# A nanobody against a four helix bundle protein from Phycisphaerae

The target is a four helix bundle protein from Phycisphaerae, or possibly one domain of it: MAVIRTYRDLIAWQKGMKLSKAIYIATQSMPREEQFGLTSQMRRAAVSIPSNIAEGYALESKKAYLKHLRISRGSLAELQTQWELVTVELELIPFDRAILALLEEEDRILQGLIRAVRASRSKR

The starting nanobody, numbered sequentially along its chain: QVQLVESGGGLVQPGGSLRLSCAASGFIYLDIFMSWVRQAPGEGFEWVSSILLSFLVFDGDSAKGRFTTSRDDAKNTLYLQMSNLQPEDTGVYYCATGESPSDIGSFTSWGQGTQVTVSS

The predicted pose of the binder on its target:
Amino acid sequence: MAVIRTYRDLIAWQKGMKLSKAIYIATQSMPREEQFGLTSQMRRAAVSIPSNIAEGYALESKKAYLKHLRISRGSLAELQTQWELVTVELELIPFDRAILALLEEEDRILQGLIRAVRASRSKR
Amino acid sequence: QVQLVESGGGLVQPGGSLRLSCAASGFIYLDIFMSWVRQAPGEGFEWVSSILLSFLVFDGDSAKGRFTTSRDDAKNTLYLQMSNLQPEDTGVYYCATGESPSDIGSFTSWGQGTQVTVSS
Repeated sequence: MAVIRTYRDLIAWQKGMKLSKAIYIATQSMPREEQFGLTSQMRRAAVSIPSNIAEGYALESKKAYLKHLRISRGSLAELQTQWELVTVELELIPFDRAILALLEEEDRILQGLIRAVRASRSKR
Repeated sequence: QVQLVESGGGLVQPGGSLRLSCAASGFIYLDIFMSWVRQAPGEGFEWVSSILLSFLVFDGDSAKGRFTTSRDDAKNTLYLQMSNLQPEDTGVYYCATGESPSDIGSFTSWGQGTQVTVSS
């Protein structure tokens, strides 16, 4: 039985979507003053992660995939910085081990994929 | 959570060809590696090749120039086209999944293997 495959079949994308949802929920308790500041920035960085994974996959080339995985990793680093800033340094929202675990898992996945894709031979 | 079944092994003369198949039942994420591993009699495992998606291939030393790895995502099947087979290619060939291409210790799902025998 033939199965049509999409970026939805990527664990990196699924975990990025889960992380994005968790960030939206966690940032609901941010001070109103941050609505167009850190709240907006964190949500944008979070959404960028699965968005770039999907875009890189859809372009169907090693070069495009690697480029977009690197963009996702950059957005993840930005989000990790902002999460530490708002939970540890500024104490604007409570620390959350589940969100930290999601951040660390996505980081492992992206780093592993980037390393592997760089080393691969493209059939195209 | 995925079952892997290899097929296509057999007895072949030196210089011959075989095509191995690995049918997967269950869902395999596209960004999980599917790999071929072989084990000669009395020896340890040797990584043969891996594939990520349908077009990113990783070849071990034994595969370069002779073996072609492919994956049909629609059929959820991994293939190994072997050519110019030699007696040292004799062994059990396994299909496996994992989070890295060549790190056999990290592979999480394994088939039962298919025997390849190259003998005159």

None of these binders has been made or tested, so every structure and binding effect is a prediction.

## Asp31 and the CDR2 loop

True or false: changing the binder's aspartate 31 to leucine weakens binding? In the starting design, our first parent, this CDR1 residue rests against the target's Leu10, Ile11 and Leu113 and hydrogen bonds to the backbone of Ile11 and Ala12.

True, predicted binding is far weaker, and no reliable complex emerges. Leucine might seem at home among these greasy neighbors, but its side chain cannot accept hydrogen bonds, which is probably what the site requires. The parent stays.

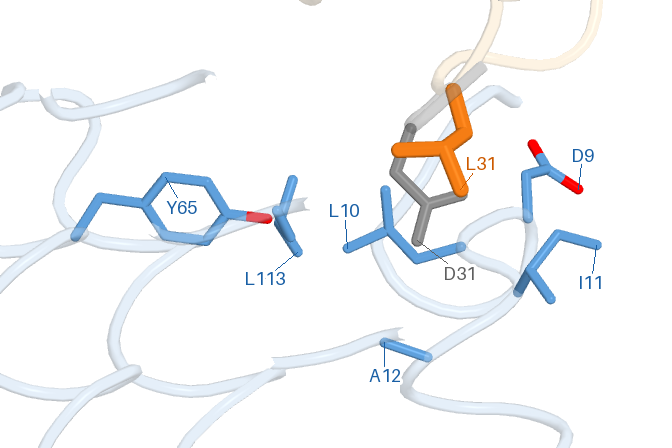
Aspartate 31 to leucine near the target's Leu10, Ile11, Ala12 and Leu113, with the old side chain gray, the new one orange and target residues blue. Only one of the repeated predictions is pictured each time, with dashes for its possible hydrogen bonds; some don't hold up in repeat predictions, and the text doesn't count them.

Is it correct to say that valine 57 to phenylalanine outperforms the parent? The binder's Val57, in CDR2, forms a backbone-to-backbone hydrogen bond with the target's Arg121 and leans on Lys123.

Correct, it is predicted to bind better and becomes the parent. Phe57 keeps the hydrogen bond while spreading across Arg121, Ser122 and Lys123. Arginine and lysine have long hydrocarbon stems, and a broad ring likely covers them better than valine can.

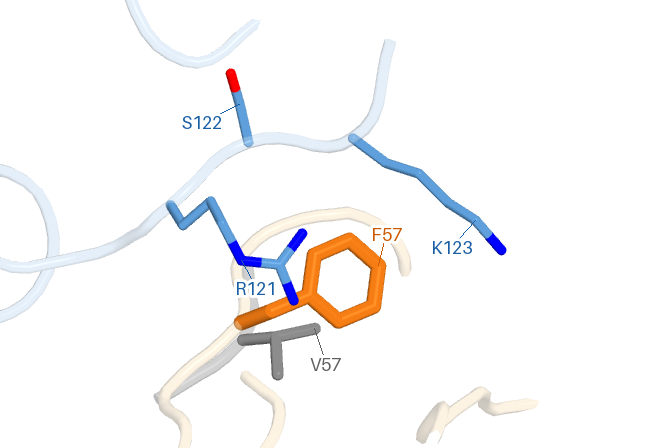
Valine 57 to phenylalanine beside the target's Arg121, Ser122 and Lys123.

Does leucine 52 to arginine leave the binder with less affinity than the parent? Leu52 only grazes the target's Leu113 and Val117.

Yes, far less is predicted, so the change is dropped. The mutant has no dependable binding mode to inspect. Even a light contact can sit in a confined space, and a long, charged side chain may fit badly against this nonpolar stretch of helix.

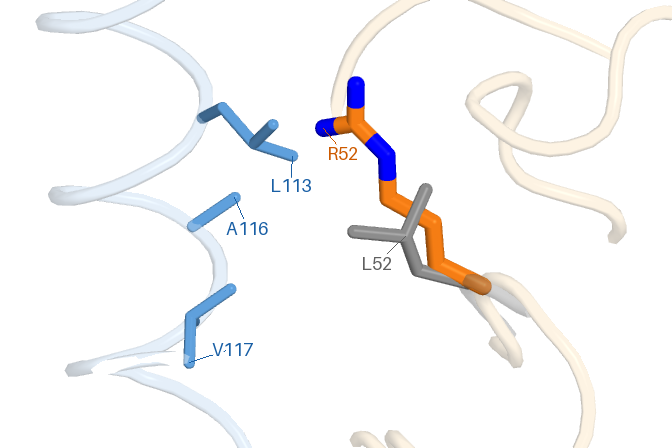
Leucine 52 to arginine near the target's Leu113, Ala116 and Val117.

## Around the target's Ile11 and Tyr57

What is the effect of tyrosine 29 to proline together with leucine 53 to glycine? The binder's Tyr29 touches the target's Ile11, while Leu53 lies against the target's Tyr57 and Tyr65.

Positive, by prediction, and both changes enter the parent. Pro29 still touches Ile11. Gly53 hardly reaches Tyr57, but the binder's Phe55 now meets both target tyrosines, and its Ser54 gains a backbone hydrogen bond to Tyr57. Removing the leucine may let CDR2 settle closer, while proline may stiffen CDR1. This mutant cannot separate those effects.

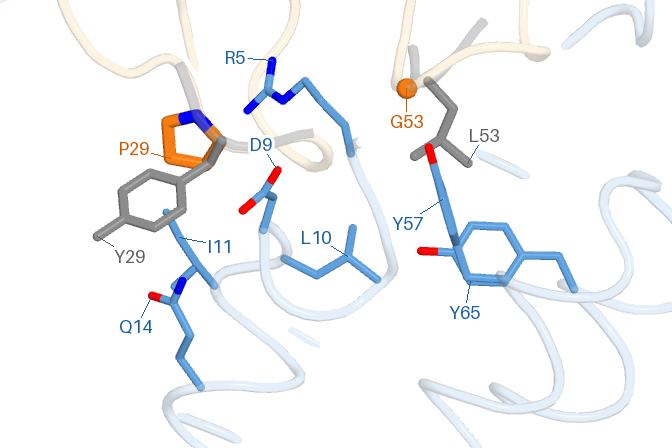
Tyrosine 29 to proline and leucine 53 to glycine, with the target's Ile11, Tyr57 and Tyr65.

If the binder's serine 54 were changed to lysine, would it lose grip? Ser54 makes that backbone hydrogen bond to the target's Tyr57.

No, its predicted grip is about the same, and the parent keeps serine. Lys54 preserves the bond and adds a salt bridge to the target's Glu60. Such pairs often earn little, perhaps because both charges were already well served by water.

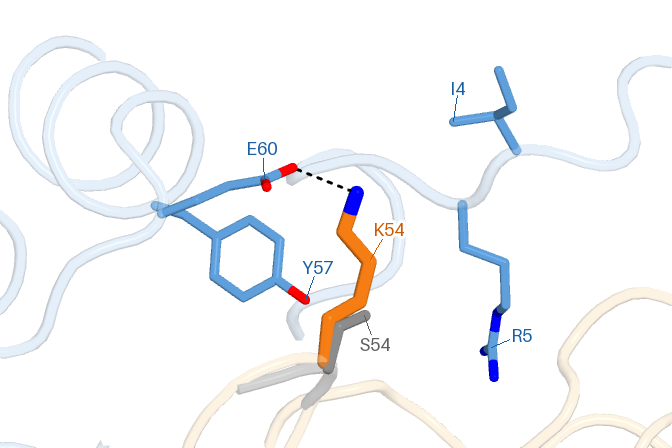
Serine 54 to lysine beside the target's Tyr57 and Glu60.

## Near the target's Asp9 and Ala116, and out to CDR3

What happens if we go with phenylalanine 27 to tryptophan and leucine 52 to tyrosine? The binder's Phe27 sits on the target's Asp9, and Leu52 brushes Leu113 and Ala116.

Predicted binding gets much weaker, with no trustworthy complex, and neither change is kept. Both add bulk, so either could crowd the interface. The earlier arginine result casts suspicion on position 52, but the tryptophan cannot be cleared.

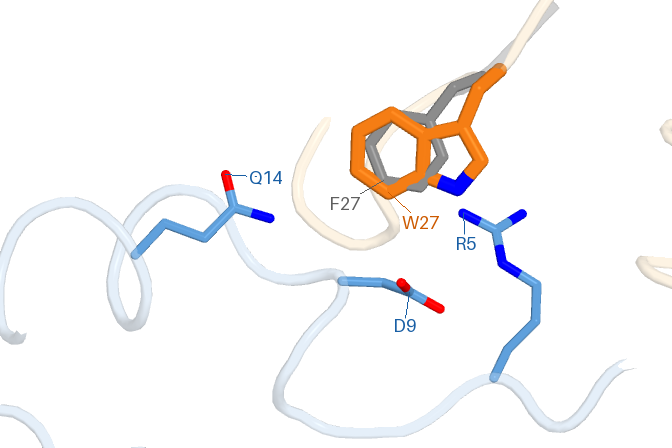
Phenylalanine 27 to tryptophan near the target's Arg5, Asp9 and Gln14.

True or false: serine 106 to alanine makes a weaker binder? The binder's Ser106 lies in CDR3 and has no lasting contact with the target.

False, predicted binding barely shifts, and the parent stands. Alanine makes no lasting contact either, so the missing hydroxyl presumably had no job at the interface.

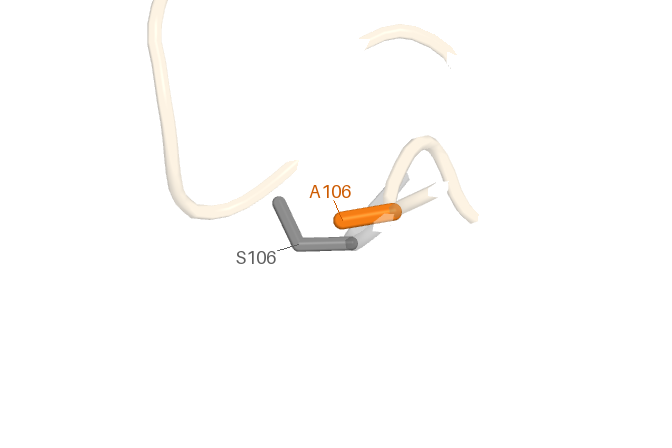
Serine 106 to alanine, with no target residue close enough to draw.

Would it be right to say that phenylalanine 33 to proline beats the parent? The binder's Phe33, in CDR1, presses on the target's Ala116.

Yes, the mutant is predicted to bind better and takes over as parent. Pro33 itself has no steady hold on the target. Instead, the binder's Pro101 in CDR3 now meets Ala116, and its Phe27 gains contact with the target's Arg5. The benefit seems indirect: removing the ring may make room for CDR3, or proline may favor a useful loop shape.

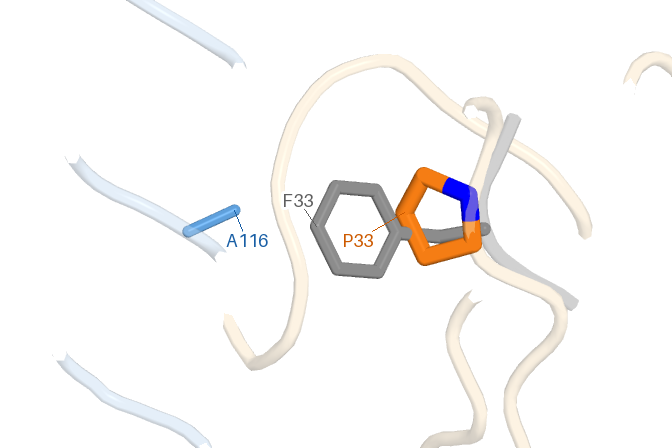
Phenylalanine 33 to proline near the target's Ala116.

## Leu30, Asp31 and Phe58

Does a mutant with aspartate 31 to arginine and phenylalanine 58 to tyrosine retain less affinity? The binder's Asp31 bonds to the target backbone at Ile11 and Ala12, while Phe58 covers the target's Ala116, Ala119 and Ser120.

Yes, it is predicted to retain far less, and it is discarded without a credible complex. Arginine is long, positive and unable to stand in for aspartate as a hydrogen bond acceptor. That makes it the likelier cause, though the tyrosine's added hydroxyl could also contribute.

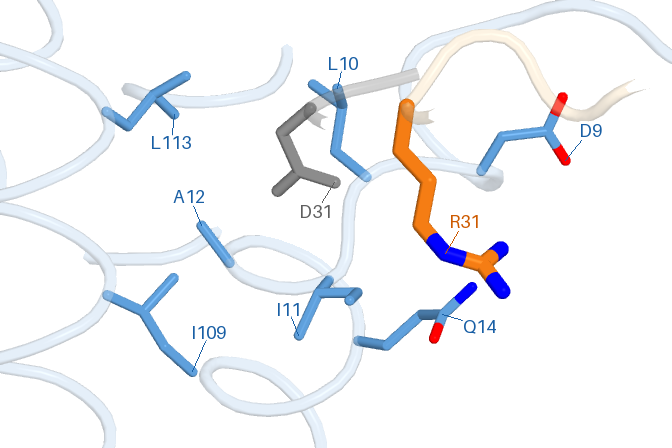
Aspartate 31 to arginine near the target's Leu10, Ile11, Ala12 and Leu113.

What does leucine 30 to alanine do to binding? The binder's Leu30 nestles among the target's Arg5, Asp9, Leu10 and Tyr57, and its backbone hydrogen bonds to that of Asp9.

Negative, in the prediction, so leucine stays. Ala30 keeps the backbone bond and touches Tyr57, but no longer reaches Arg5 or Leu10. Elsewhere, the binder's Phe27 loses Arg5 and its Ser54 loses the backbone bond to Tyr57. A methyl group appears too small to fill this site and support the neighboring contacts.

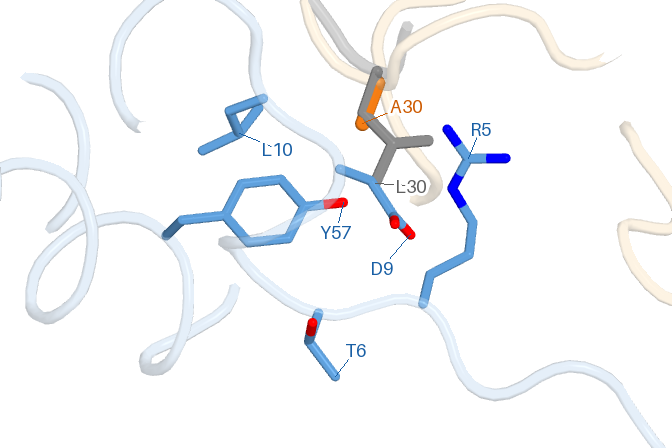
Leucine 30 to alanine among the target's Arg5, Asp9, Leu10 and Tyr57.

Would the binder's grip loosen with aspartate 31 to glutamate and phenylalanine 58 to glutamine? In the parent, Asp31 holds the target backbone at Ile11 and Ala12, and Phe58 lies over Ala116, Ala119 and Ser120.

Yes, the modelled grip loosens greatly, and the parent is unchanged. Glu31 reproduces the aspartate's contacts, whereas Gln58 trades the ring's packing for a hydrogen bond to the backbone of Ala119. The binder's Leu52 gains the target's Val117, but Phe27 loses Arg5 and Ile32 loses Ile11. Losing the ring is a plausible cause, although the longer glutamate may also displace CDR1.

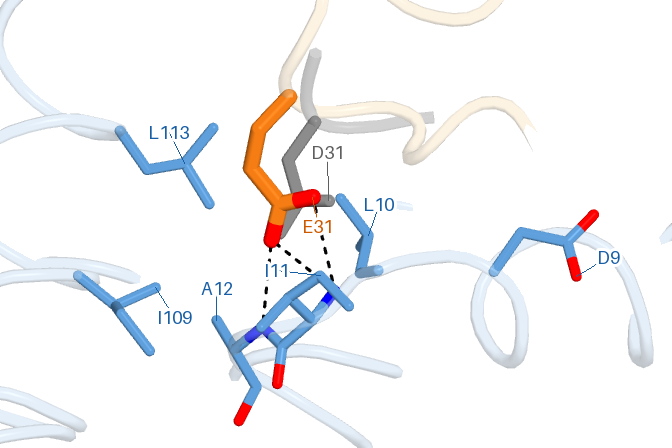
Aspartate 31 to glutamate near the target's Leu10, Ile11, Ala12 and Leu113.

And what happens with leucine 30 to phenylalanine? Again the starting point is the binder's leucine among the target's Arg5, Asp9, Leu10 and Tyr57.

Binding is predicted to weaken, and the change is set aside. Phe30 keeps the backbone bond and contacts Asp9 and Tyr57, but misses Arg5 and Leu10. The binder's Phe27 and Ile28 also lose their hold on Arg5. Since both a smaller and a larger side chain do worse, shape probably matters more than sheer hydrophobic surface.

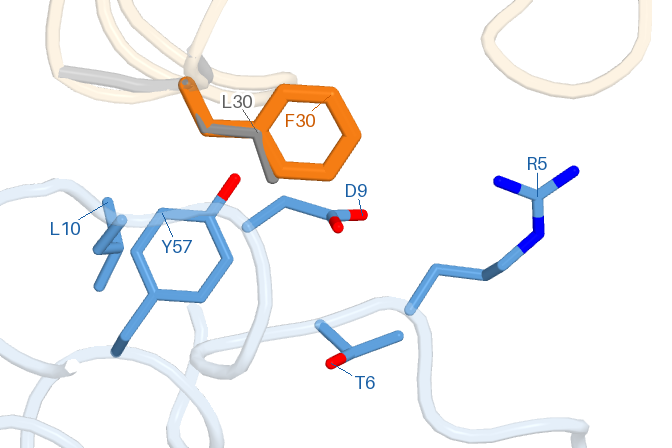
Leucine 30 to phenylalanine among the target's Arg5, Asp9, Leu10 and Tyr57.

True or false: leucine 30 to valine weakens the binder? Valine is one carbon shorter than the leucine that spans the target's Arg5, Asp9, Leu10 and Tyr57.

True, and the predicted loss is large, so Leu30 remains. Val30 retains the backbone bond and touches Asp9, Leu10 and Tyr57, but misses Arg5, while the binder's Ser54 loses its backbone bond to Tyr57. The contacts do not explain why this is worse than alanine. Valine's branching close to the backbone may strain the loop.

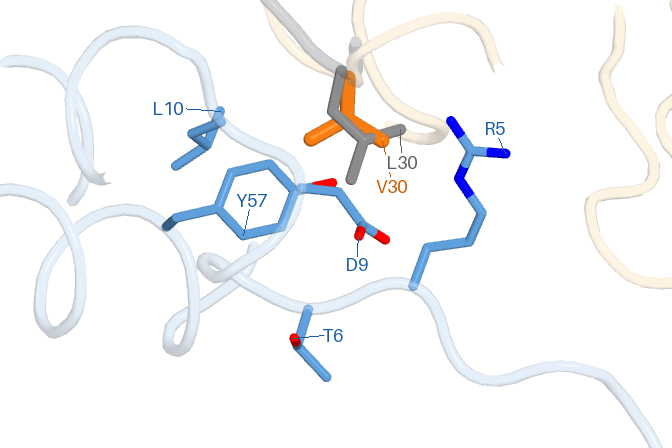
Leucine 30 to valine among the target's Arg5, Asp9, Leu10 and Tyr57.

## Phe55 and the other loops

Is it correct that phenylalanine 55 to leucine outperforms the parent? The binder's Phe55 lies against the target's Tyr57, Glu60, Ser61 and Tyr65.

Incorrect, it is predicted to underperform and is not kept. Leu55 only skims Glu60, Arg121 and Ser122, and the binder's Ser54 loses its backbone bond to Tyr57. Leucine is hydrophobic too, but it seems to lack the reach and flat face needed to engage the tyrosines.

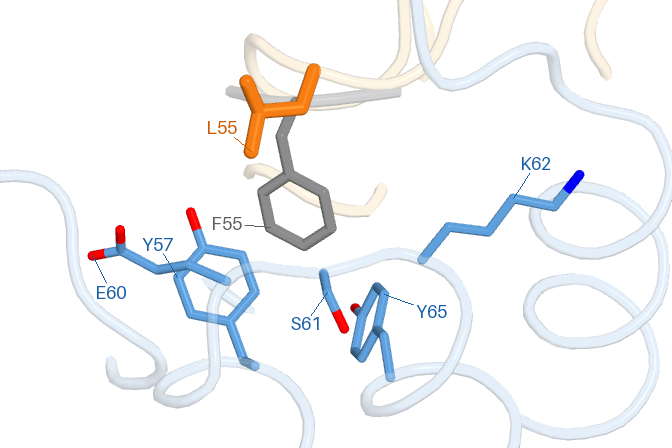
Phenylalanine 55 to leucine near the target's Tyr57, Glu60, Ser61 and Tyr65.

Does the binder retain less affinity with proline 29 to tyrosine and glutamate 99 to arginine? Pro29 touches the target's Ile11, and Glu99, in CDR3, has no consistent target contact.

No, predicted affinity is about the same, and the parent carries on. Tyr29 touches Ile11 and Arg99 finds no steady partner, while the binder's Phe27 and Leu30 slip off the target's Arg5 and Leu10, respectively. Restoring tyrosine at no clear cost hints that Gly53 drove the earlier paired gain, but the added arginine prevents a clean test.

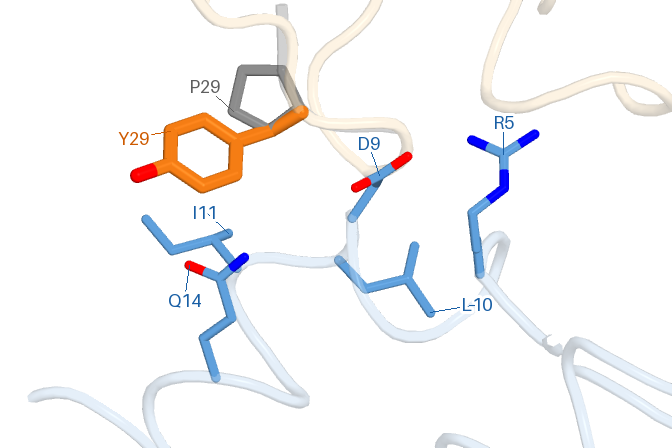
Proline 29 to tyrosine near the target's Ile11 and Gln14.

How does phenylalanine 55 to valine affect binding? The binder's ring here contacts the target's Tyr57, Glu60, Ser61 and Tyr65.

Negatively, with a large predicted loss and no convincing complex, so phenylalanine stays. Valine is shorter still than leucine and fares worse, which fits the idea that this side chain must reach the target's tyrosines.

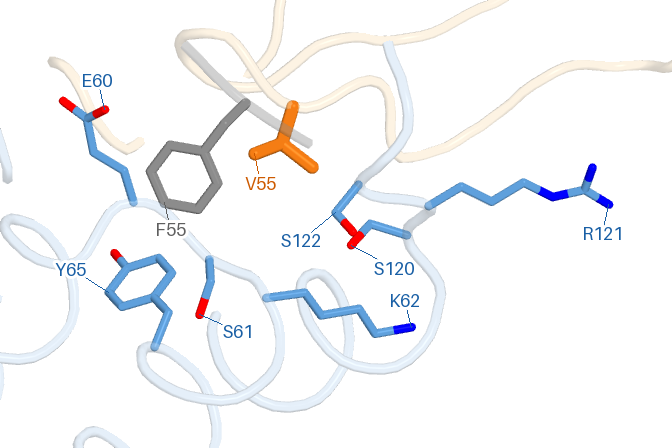
Phenylalanine 55 to valine, laid onto the parent's pose, near the target's Glu60, Ser61, Lys62 and Tyr65.

Would the binder lose grip with aspartate 31 to asparagine and phenylalanine 55 to glutamate? Its Asp31 bonds to the target backbone at Ile11 and Ala12, and its Phe55 sits by Tyr57, Glu60, Ser61 and Tyr65.

Yes, the predicted grip is far looser, no binding mode is well supported, and both changes are dropped. Asparagine keeps aspartate's shape but loses its charge, while glutamate removes the ring and puts a negative charge near the target's Glu60. Either could be enough.

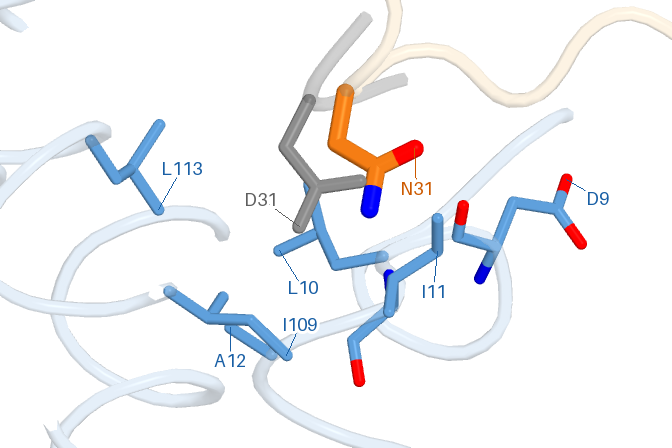
Aspartate 31 to asparagine, laid onto the parent's pose, near the target's Leu10, Ile11, Ala12 and Leu113.

## What this target wants

The best design carries tyrosine 29 to proline, phenylalanine 33 to proline, leucine 53 to glycine and valine 57 to phenylalanine. It is predicted to bind far better than the start, with moderate confidence in the modelled interface.

Its sequence is: QVQLVESGGGLVQPGGSLRLSCAASGFIPLDIPMSWVRQAPGEGFEWVSSILGSFLFFDGDSAKGRFTTSRDDAKNTLYLQMSNLQPEDTGVYYCATGESPSDIGSFTSWGQGTQVTVSS

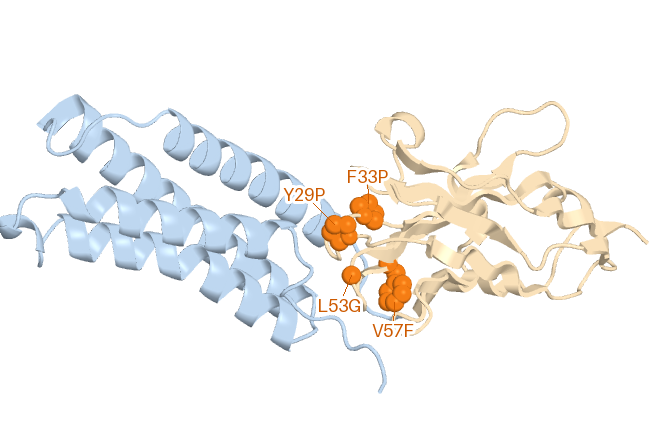
The final complex, with the target pale blue, the binder pale orange and the side chains that differ from the start as orange spheres.

The predictions favor an interface carried by CDR1 and CDR2. In CDR1, they favor leucine at 30, fitted among the target's Arg5, Asp9, Leu10 and Tyr57, and aspartate at 31, accepting hydrogen bonds from the backbone of Ile11 and Ala12. Every mutant that replaces Asp31 does far worse, though only leucine was tried alone.

In CDR2, they favor phenylalanine at 55 against the target's Tyr57 and Tyr65, and at 57 along Arg121 to Lys123. Phe58, over Ala116, Ala119 and Ser120, also looks worth keeping, although it was only changed alongside Asp31. Proline at 33 and glycine at 53, the latter introduced with Pro29, seem to help by letting other residues reach the target.

The predictions argue against a smaller or larger side chain at 30, a greasy replacement at 31, arginine and probably other bulky residues at 52, and losing the ring at 55. They give little reward for a salt bridge from 54 or for the changes tried in CDR3.